Designing a nanobody against a DUF2521 family protein

The target, a DUF2521 family protein from Bacillaceae, possibly a single domain of it: MGIVISLEPHRIQKEWKEEKRLLQDLDVREVKATAEKVFTPVFHRFEFPYSFLEEACMDLALEAFLSGGKFSRYVENRALPFTFQLQAGAAAGGIAEELYEFMQCWVEDDPGCYYKEMKEAVDSFIMYWWKRGLETGVRKQSTDFRKR

The starting nanobody, numbered sequentially along its chain: QVQLVESGGGSVQAGGSLRLSCAASGQTSSIFILGWFRQAPGKEREGVAALNRYFDDTYYADSVKGRFTVSLDNAKNTVYLQMNSLKPEDTALYYCAAIGPRVIVDDPDLPLDYWGQGTQVTVSA

The two are predicted to dock like this:
């Protein structure tokens, strides 16, 4: 996974400022605690400890939070317009799939087998942080008095 | 490298039903969103219904909610649009469209990645 930087310098500066603004409201201790709470029960059934996965979980939660926050500027009447809903779903889905595929590499079972509990935990964890990012972005928009 | 082929369009009377199909072929494992758009003469293209293959979520335009149902057959890589209680206002050219994962997309007006040729639906009063 990587971020493709826009070729337009002012778009790059705008995106960076928005990310910094969003990150002001992200508590990394909460991200860590949430990941541990969600994934510890899933991995008690496997021989390796969750701690090996923690960095990846936190990295992708951060990516999900920023992704959701970037979509907040397109919210109209408390919802994303149809085309943005499609792009949002693709963005969130890509992040969730990346985390799930990473976790599958740590289990010894056949890659063709799916793990319902693992997939459900990944999906809920990524969607949670994605939605938190969206909500944070919307709140910062609503309290921005520069529009006055 | 993804091809989308629509089928199932036609003419029906108001109150009738049609089922559209969109078969996807090529590098379909990279497709996360499959959906339907429509364009009536003299109007802008609008979204109708779509689904997210990863989260199994569906999206509907308000004008079709409750009347249309989108579904997916993963084995055939085919998305369906069941259209019930059709109205003359549903008359349009219906397009299948698809999106794969995106790294950075900051413009909602960017074209969807793949489009079909369209299939005509005509609803007479």
């Amino acid at each position: 996974m990587g971020i493709v930087i826009s070729l337009e310098p002012h778009r790059i500066q705008k995106e960076w400022k928005e990310e910094k603004r969003l990150l002001q409201d992200l508590d990394v201790r909460e991200v860590k605690a949430t990941a541990e709470k969600v994934f510890t029960p899933v991995f008690h059934r496997f021989e390796f400890p969750y701690s090996f996965l923690e960095e990846a979980c936190m990295d992708l939660a951060l990516e999900a939070f920023l992704s959701g926050g970037k979509f907040s500027r397109y919210v109209e009447n408390r919802a994303l317009p149809f085309t943005f809903q499609l792009q949002a779903g693709a963005a969130a889905g890509g992040i969730a799939e990346e985390l799930y595929e990473f976790m599958q590499c740590w289990v010894e079972d056949d890659p063709g087998c799916y793990y319902k509990e693992m997939k459900e935990a990944v999906d809920s964890f990524i969607m949670y942080w994605w939605k938190r990012g969206l909500e944070t972005g919307v709140r910062k928009q609503s309290t921005d008095f520069r529009k006055r | 490298q993804v091809q989308l082929v629509e089928s199932g369009g036609g003419s029906v009377q108001a109150g009738g039903s049609l089922r559209l199909s969109c078969a996807a072929s090529g590098q379909t494992s990279s497709i996360f969103i499959l959906g339907w758009f429509r364009q009536a003469p003299g109007k802008e293209r609008e979204g109708v219904a779509a689904l997210n293959r990863y989260f199994d979520d569906t999206y509907y335009a308000d004008s079709v909610k409750g009347r249309f149902t989108v579904s997916l057959d993963n084995a055939k890589n085919t998305v369906y649009l069941q259209m019930n209680s059709l109205k003359p206002e549903d008359t349009a050219l219906y397009y299948c469209a698809a999106i794969g994962p995106r790294v950075i997309v900051d413009d909602p007006d960017l074209p969807l990645d793949y489009w079909g040729q369209g299939t005509q639906v005509t609803v007479s009063a």

All structures and binding outcomes described here come from a prediction model rather than from measurement.

The first design carries p.Ala50Val + p.Tyr54Ile and ranks lower than its parent, the starting nanobody. Both sites belong to the binder's CDR2 loop. In the parent, Ala50 rests against target Phe82 and Leu86, while Tyr54 covers target Gly93, Ala96 and Glu97. The variant cannot be placed reliably, so its contacts are unknown. Crowding at position 50 and loss of the ring at 54 are both possible causes, and neither swap is kept.

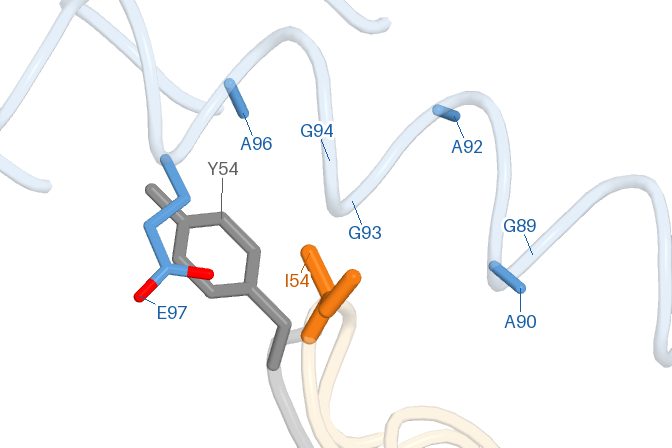
The p.Tyr54Ile swap, overlaid on the parent's pose near target Gly93, Ala96 and Glu97, with the old side chain gray, the new one orange and target residues blue. Dashes in these pictures mark polar contacts in a single prediction; the text counts only contacts that most of the models share.

With p.Ile33Val in CDR1, predicted affinity is higher. Valine is one carbon shorter than isoleucine yet reaches the same hydrophobic partners, target Leu86 and Ala90. Elsewhere, binder Tyr54 gains contact with target Lys119, and binder Leu110 forms a backbone hydrogen bond to target Gln87, while the one from binder Asp106 to target Tyr74 disappears. The smaller side chain may let the surrounding loops settle more comfortably against the target. This design becomes the parent.

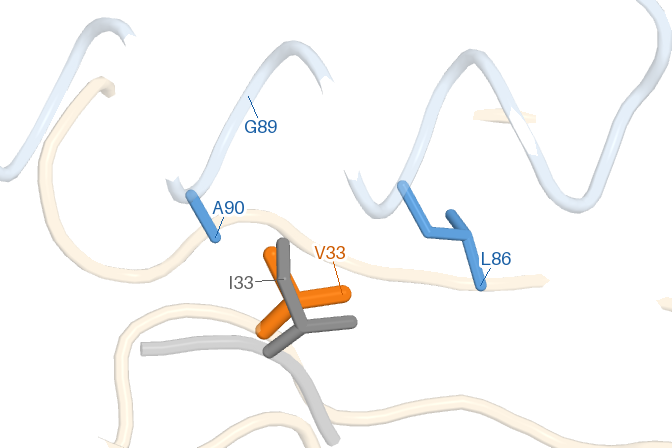
The p.Ile33Val swap beside target Leu86, Gly89 and Ala90.

The pair p.Val33Ile + p.Pro108Leu underperforms in silico and is dropped. Ile33 again meets target Leu86 and Ala90, and Leu108 in CDR3 lies against target Tyr74 and Phe84 as the proline did. The losses occur elsewhere: binder Tyr54 gives up target Lys119 and its hydrogen bond to Asp123, and binder Ile99 leaves target Gln87. Undoing the helpful valine probably contributes, which leaves the leucine's own effect uncertain.

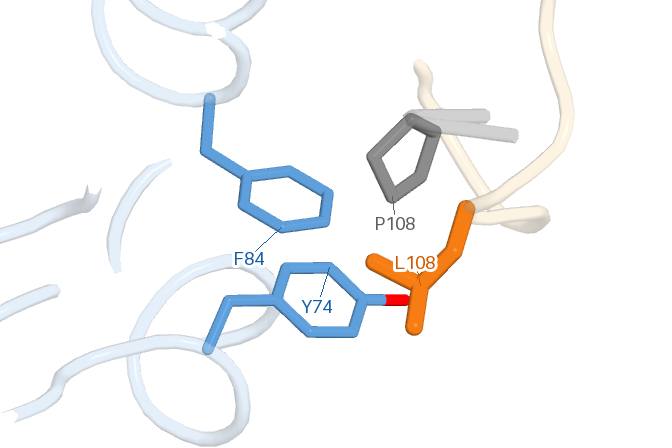
The p.Pro108Leu swap by target Tyr74 and Phe84, with the parent overlaid on the new pose.

Under p.Phe55Leu + p.Ile104Val, the modelled interface deteriorates sharply, and the parent stands. Phe55 in CDR2 had spread over target Ala92, Gly93, Asp123 and Met127, whereas Ile104 in CDR3 had no consistent partner. No dependable pose emerges for the variant. Glycine and alanine leave a helix surface shallow and open, well suited to a flat ring, so the leucine is the likelier culprit, although the pairing prevents a firm verdict.

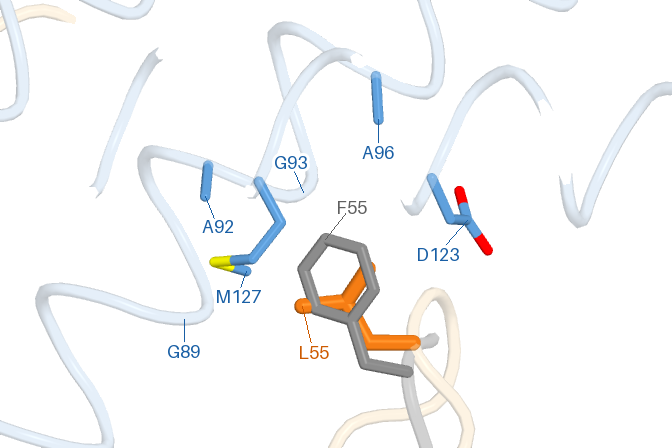
The p.Phe55Leu swap among target Ala92, Gly93, Asp123 and Met127.

The single CDR3 swap p.Leu112Tyr is expected to hurt binding badly and is discarded. Leu112 only grazes target Gln87, yet with tyrosine there the model finds no convincing arrangement of the complex. So faint a contact does not explain the result. The larger ring may disturb how the loop folds against the nanobody's own body.

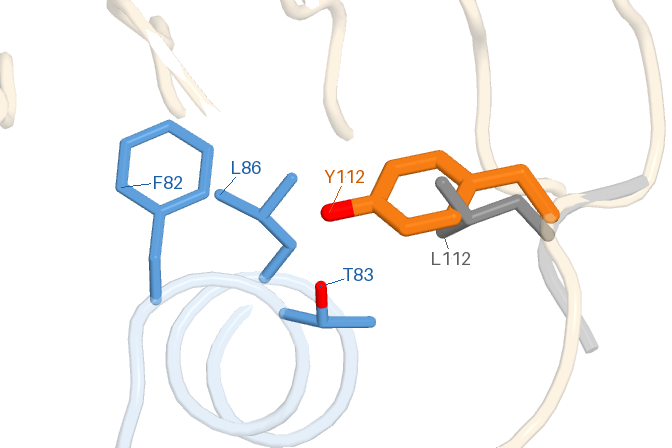
The p.Leu112Tyr swap, overlaid on the parent's pose near target Phe82, Thr83 and Leu86.

Also in CDR3, p.Val105Pro outperforms the parent in silico. Valine had no stable hold on the target, but proline nestles against target Phe71 and Tyr74. A proline ring sits well on aromatic faces and also restricts its own backbone, so the gain plausibly combines new contact with a stiffer loop. Pro105 is carried forward.

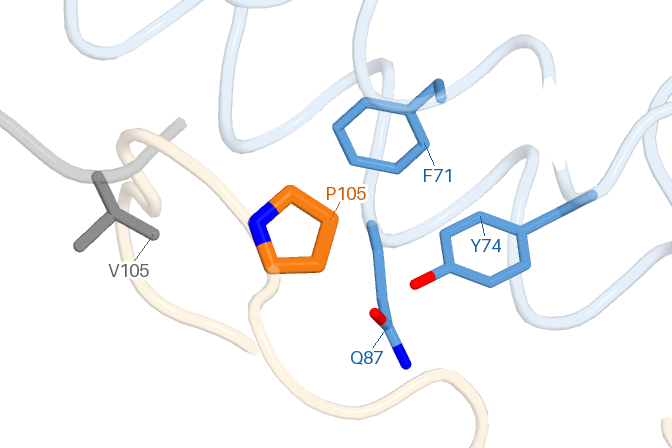
The p.Val105Pro swap by target Phe71, Tyr74 and Gln87, with the parent overlaid on the new pose.

Predicted affinity is much lower for p.Tyr54Thr + p.Asp109Pro. The parent's Tyr54 touches target Gly93, Ala96, Glu97, Lys119 and Asp123, with hydrogen bonds to the Glu97 backbone and to Asp123. Here threonine retains only Gly93. In CDR3, Pro109 finds target Phe84, where the aspartate had no regular partner. The fall may reflect CDR2 contacts lost without replacement in this particular design, but neither swap is tested alone. The parent is unchanged.

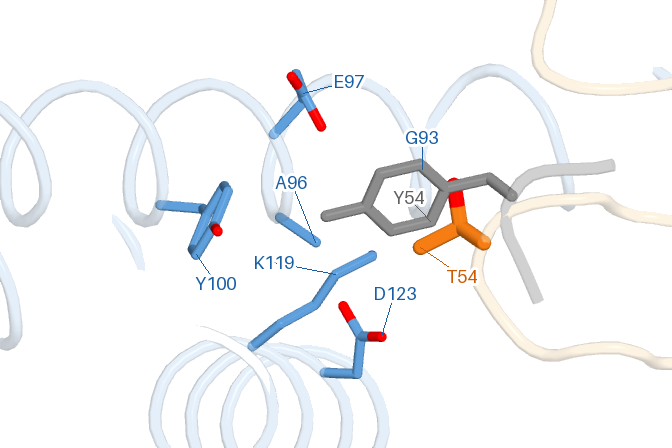
The p.Tyr54Thr swap facing target Gly93, Ala96, Glu97, Lys119 and Asp123.

The CDR3 combination p.Asp106Ser + p.Asp109Pro ranks higher and becomes the parent. Asp106 had merely brushed target Tyr74, while Ser106 makes a backbone hydrogen bond to target Gln87, which binder Arg102 now touches too. Position 109 has no persistent contact before or after. Removing two negative charges and adding a proline may favor a loop shape that fits around Gln87, though the credit cannot be divided. Pro109 is evidently compatible with a predicted gain.

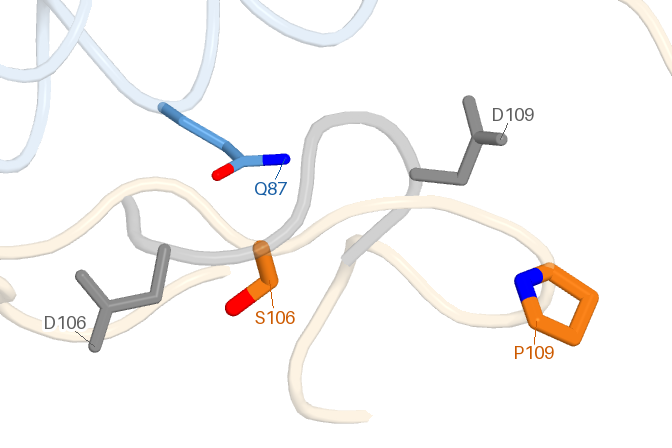
The p.Asp106Ser + p.Asp109Pro swaps near target Gln87, with the parent overlaid on the new pose.

Next, p.Phe55Tyr + p.Ser106Glu underperforms heavily in silico and is set aside. The variant has no trustworthy pose, so neither the hold of Phe55 around target Gly93 and Met127 nor the bond from Ser106 to target Gln87 can be followed. Tyrosine brings a hydroxyl into a largely nonpolar site, and glutamate restores a negative charge just removed from CDR3. Either could be costly.

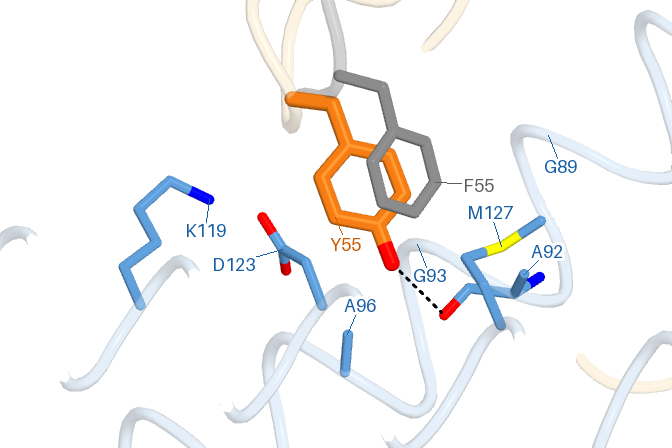
The p.Phe55Tyr swap among target Ala92, Gly93, Asp123 and Met127.

With p.Asn52Asp in CDR2, predicted affinity drops steeply. Asn52 forms a hydrogen bond to the backbone of target Gly89, which aspartate scarcely reaches. The two side chains have nearly the same shape, but only asparagine can donate a hydrogen bond to a backbone carbonyl, a likely reason for the difference. CDR3 shifts as well. Binder Arg102 trades target Gln87 for salt bridges with Glu63 and Glu98, and binder Val103 meets Gln87, while binder Ser106 loses its bond there and Pro111 leaves target Thr83. The new salt bridges do not compensate, and Asn52 stays.

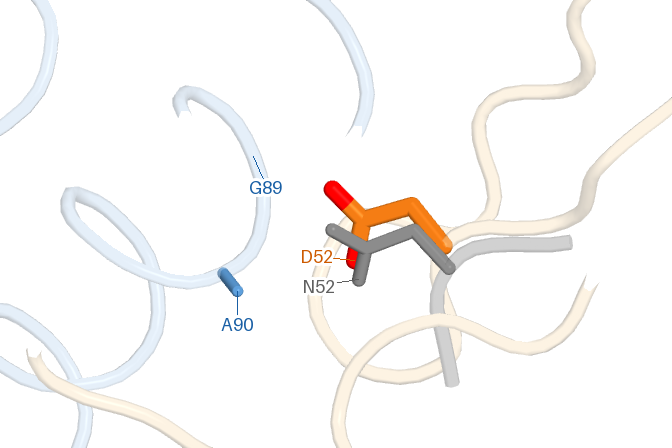
The p.Asn52Asp swap beside target Gly89 and Ala90.

The modelled interface improves with p.Phe32Ile + p.Ile104Val. In CDR1, Phe32 had covered target Ala90, Gly93, Gly94 and Glu97, whereas isoleucine keeps only Ala90. Position 104 remains marginal, just reaching target Lys70. Binder Arg102 also loses target Gln87, and binder Pro111 loses target Thr83. A thinner set of contacts offers no clear explanation for the gain. Both swaps enter the parent, and the acceptance of Val104 adds to the suspicion that Leu55 caused the earlier setback.

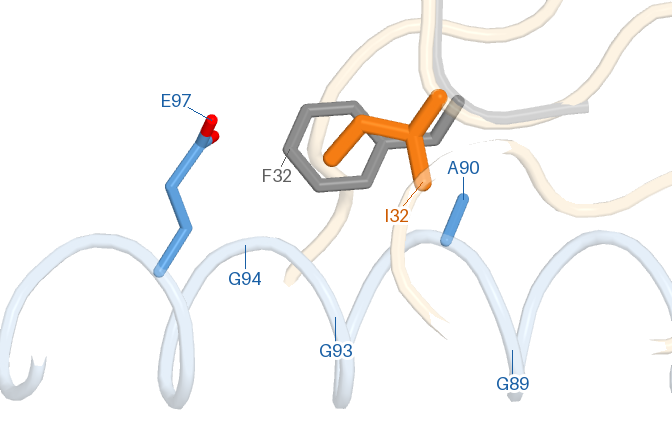
The p.Phe32Ile swap near target Ala90, Gly93, Gly94 and Glu97.

The design with p.Asn52Asp + p.Pro105Thr ranks far lower and is abandoned. In the parent, Asn52 bonds to the target Gly89 backbone and Pro105 is cradled by target Lys70, Phe71, Tyr74 and Phe84. The variant yields no credible complex. Since Asp52 alone already causes a large predicted loss, this result says little about threonine.

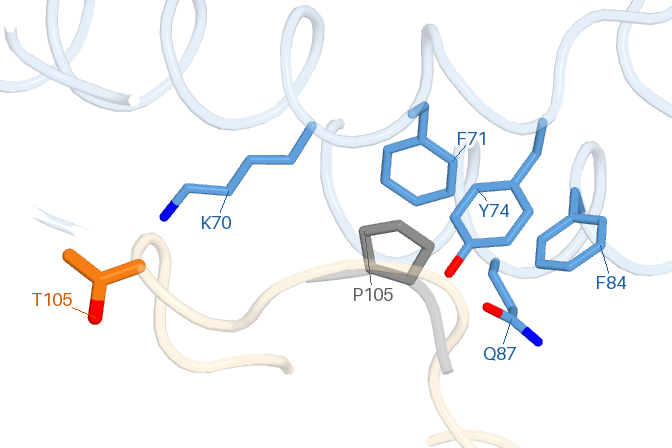
The p.Pro105Thr swap, overlaid on the parent's pose among target Lys70, Phe71, Tyr74 and Phe84.

Combining p.Phe55Tyr + p.Pro101Met is expected to hurt binding. Tyr55 preserves the phenylalanine's contacts with target Ala92, Gly93, Asp123 and Met127 and even adds a hydrogen bond to the Ala92 backbone. In CDR3, Pro101 had skimmed target Ala90 and Gly94, and methionine just as lightly skims Gly94 and Glu97. These contacts do not account for the decline. Burying a hydroxyl or loosening the loop might outweigh the added bond. The parent keeps both its residues.

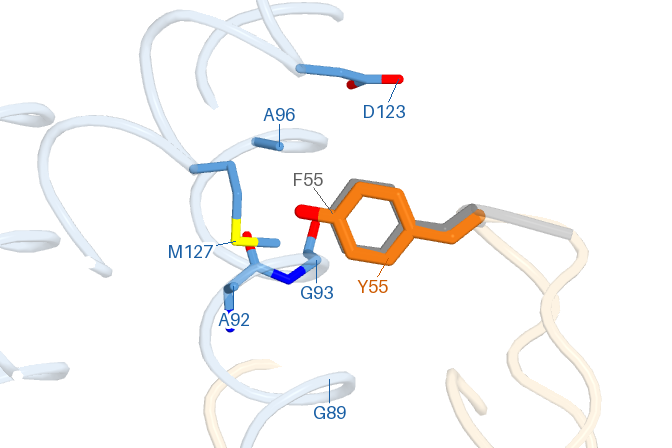
The p.Phe55Tyr swap against target Ala92, Gly93, Asp123 and Met127.

For p.Val33Tyr + p.Asp107Ile, predicted affinity is far lower, and neither swap survives. Val33 had fitted against target Leu86 and Ala90, and Asp107 in CDR3 against target Tyr74. The model cannot settle on a placement for the variant. As even isoleucine ranks below valine at position 33, a tyrosine probably overfills the space, though Ile107 may share the blame.

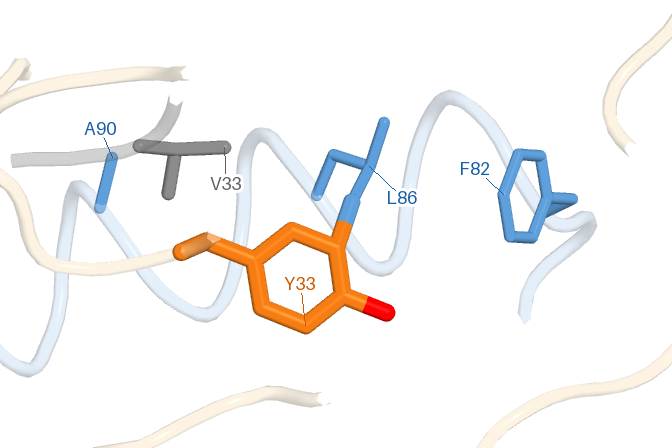
The p.Val33Tyr swap near target Phe82, Leu86 and Ala90.

The CDR3 swap p.Ile99Tyr leaves predicted affinity essentially unchanged. Tyrosine keeps the isoleucine's contacts with target Leu86 and Ala90 and extends to Gln87, while binder Ile32 picks up target Gly93 and Gly94. This site appears to have room for a ring, but the extra contact brings no evident benefit, and the parent retains Ile99.

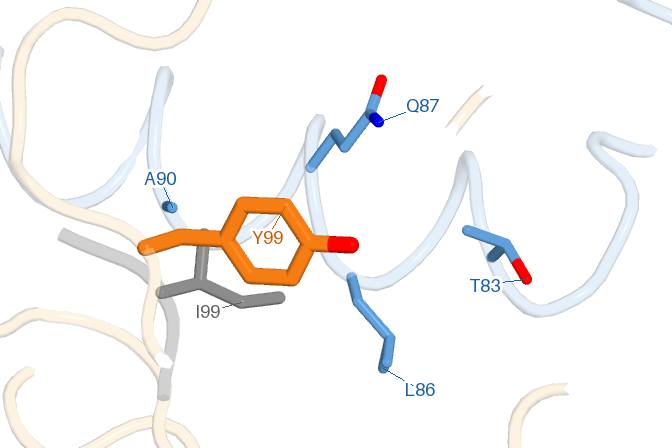
The p.Ile99Tyr swap by target Thr83, Leu86, Gln87 and Ala90.

On its own, p.Ala50Leu makes the modelled interface deteriorate severely. Ala50 sits directly against target Leu86, and with leucine in its place no reliable pose is found. There is probably space for little more than a methyl group, a reading that also fits the earlier design containing Val50. Alanine remains.

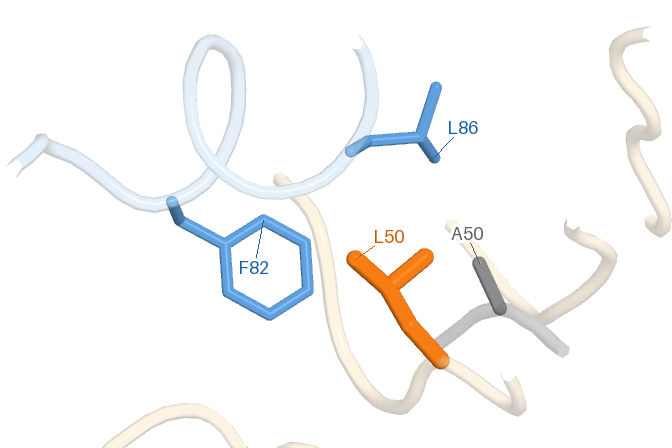
The p.Ala50Leu swap next to target Phe82 and Leu86.

The pair p.Tyr54Thr + p.Val104Gly outperforms the parent in silico and is adopted. Threonine gives up the tyrosine's contact with target Ala96 and its hydrogen bond to Asp123. However, it still touches Gly93 and Glu97, keeps the backbone hydrogen bond to Lys119, and forms a hydrogen bond to Glu97. Gly104 lies lightly by target Lys70 and Phe71, while binder Arg102 gains target Gln87 and Ala90, and binder Ile32 gains target Gly93. Thr54 earlier appeared in a much lower-ranking design, where it touched only Gly93. Its value therefore seems to depend on the surrounding loops, perhaps including the freedom that glycine gives CDR3, and neither swap can be credited alone.

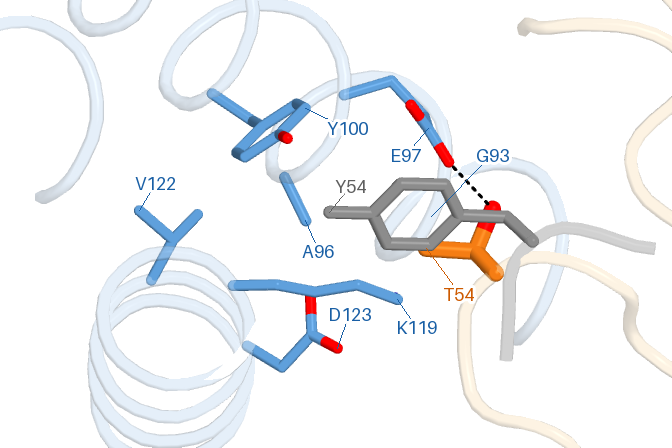
The p.Tyr54Thr swap facing target Gly93, Glu97, Lys119 and Asp123.

This design is the best overall, ranking far above the start with a confidently predicted interface. It carries p.Phe32Ile + p.Ile33Val + p.Tyr54Thr + p.Ile104Gly + p.Val105Pro + p.Asp106Ser + p.Asp109Pro.

The final sequence: QVQLVESGGGSVQAGGSLRLSCAASGQTSSIIVLGWFRQAPGKEREGVAALNRTFDDTYYADSVKGRFTVSLDNAKNTVYLQMNSLKPEDTALYYCAAIGPRVGPSDPPLPLDYWGQGTQVTVSA

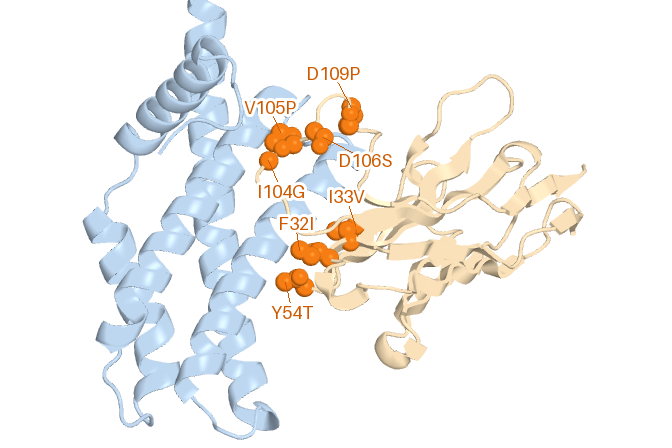
The final complex, with the target pale blue, the binder pale orange and the side chains that differ from the start as orange spheres.

The predictions favor a binder that fits closely along the target helix running from Phe82 to Glu97. Target Leu86 is the hydrophobic center, surrounded by binder Val33, Phe37, Ala50, Tyr59 and Ile99. Positions 33 and 50 do best with small nonpolar side chains, while 99 accepts isoleucine or tyrosine, and isoleucine suffices at 32 over target Ala90 and Gly93. In CDR2, the models prefer a neutral amide at 52 for the target Gly89 backbone and phenylalanine at 55 for the shallow patch between target Ala92 and Met127, although Phe55 was only ever changed alongside another residue. Position 54 can hold tyrosine or, in a suitable setting, a threonine that bonds to target Glu97.

In CDR3, the predictions favor proline at 105 against target Phe71, Tyr74 and Phe84. The best design also has a glycine at 104, and uncharged Ser106 and Pro109 making backbone hydrogen bonds to target Gln87. The models argue against bulk at 33 and 50, tyrosine at 112, aspartate at 52 and, less certainly, acidic residues at 106. They also give no reason to add contacts for their own sake, since several designs gain a bond or a neighbor without any rise in predicted affinity.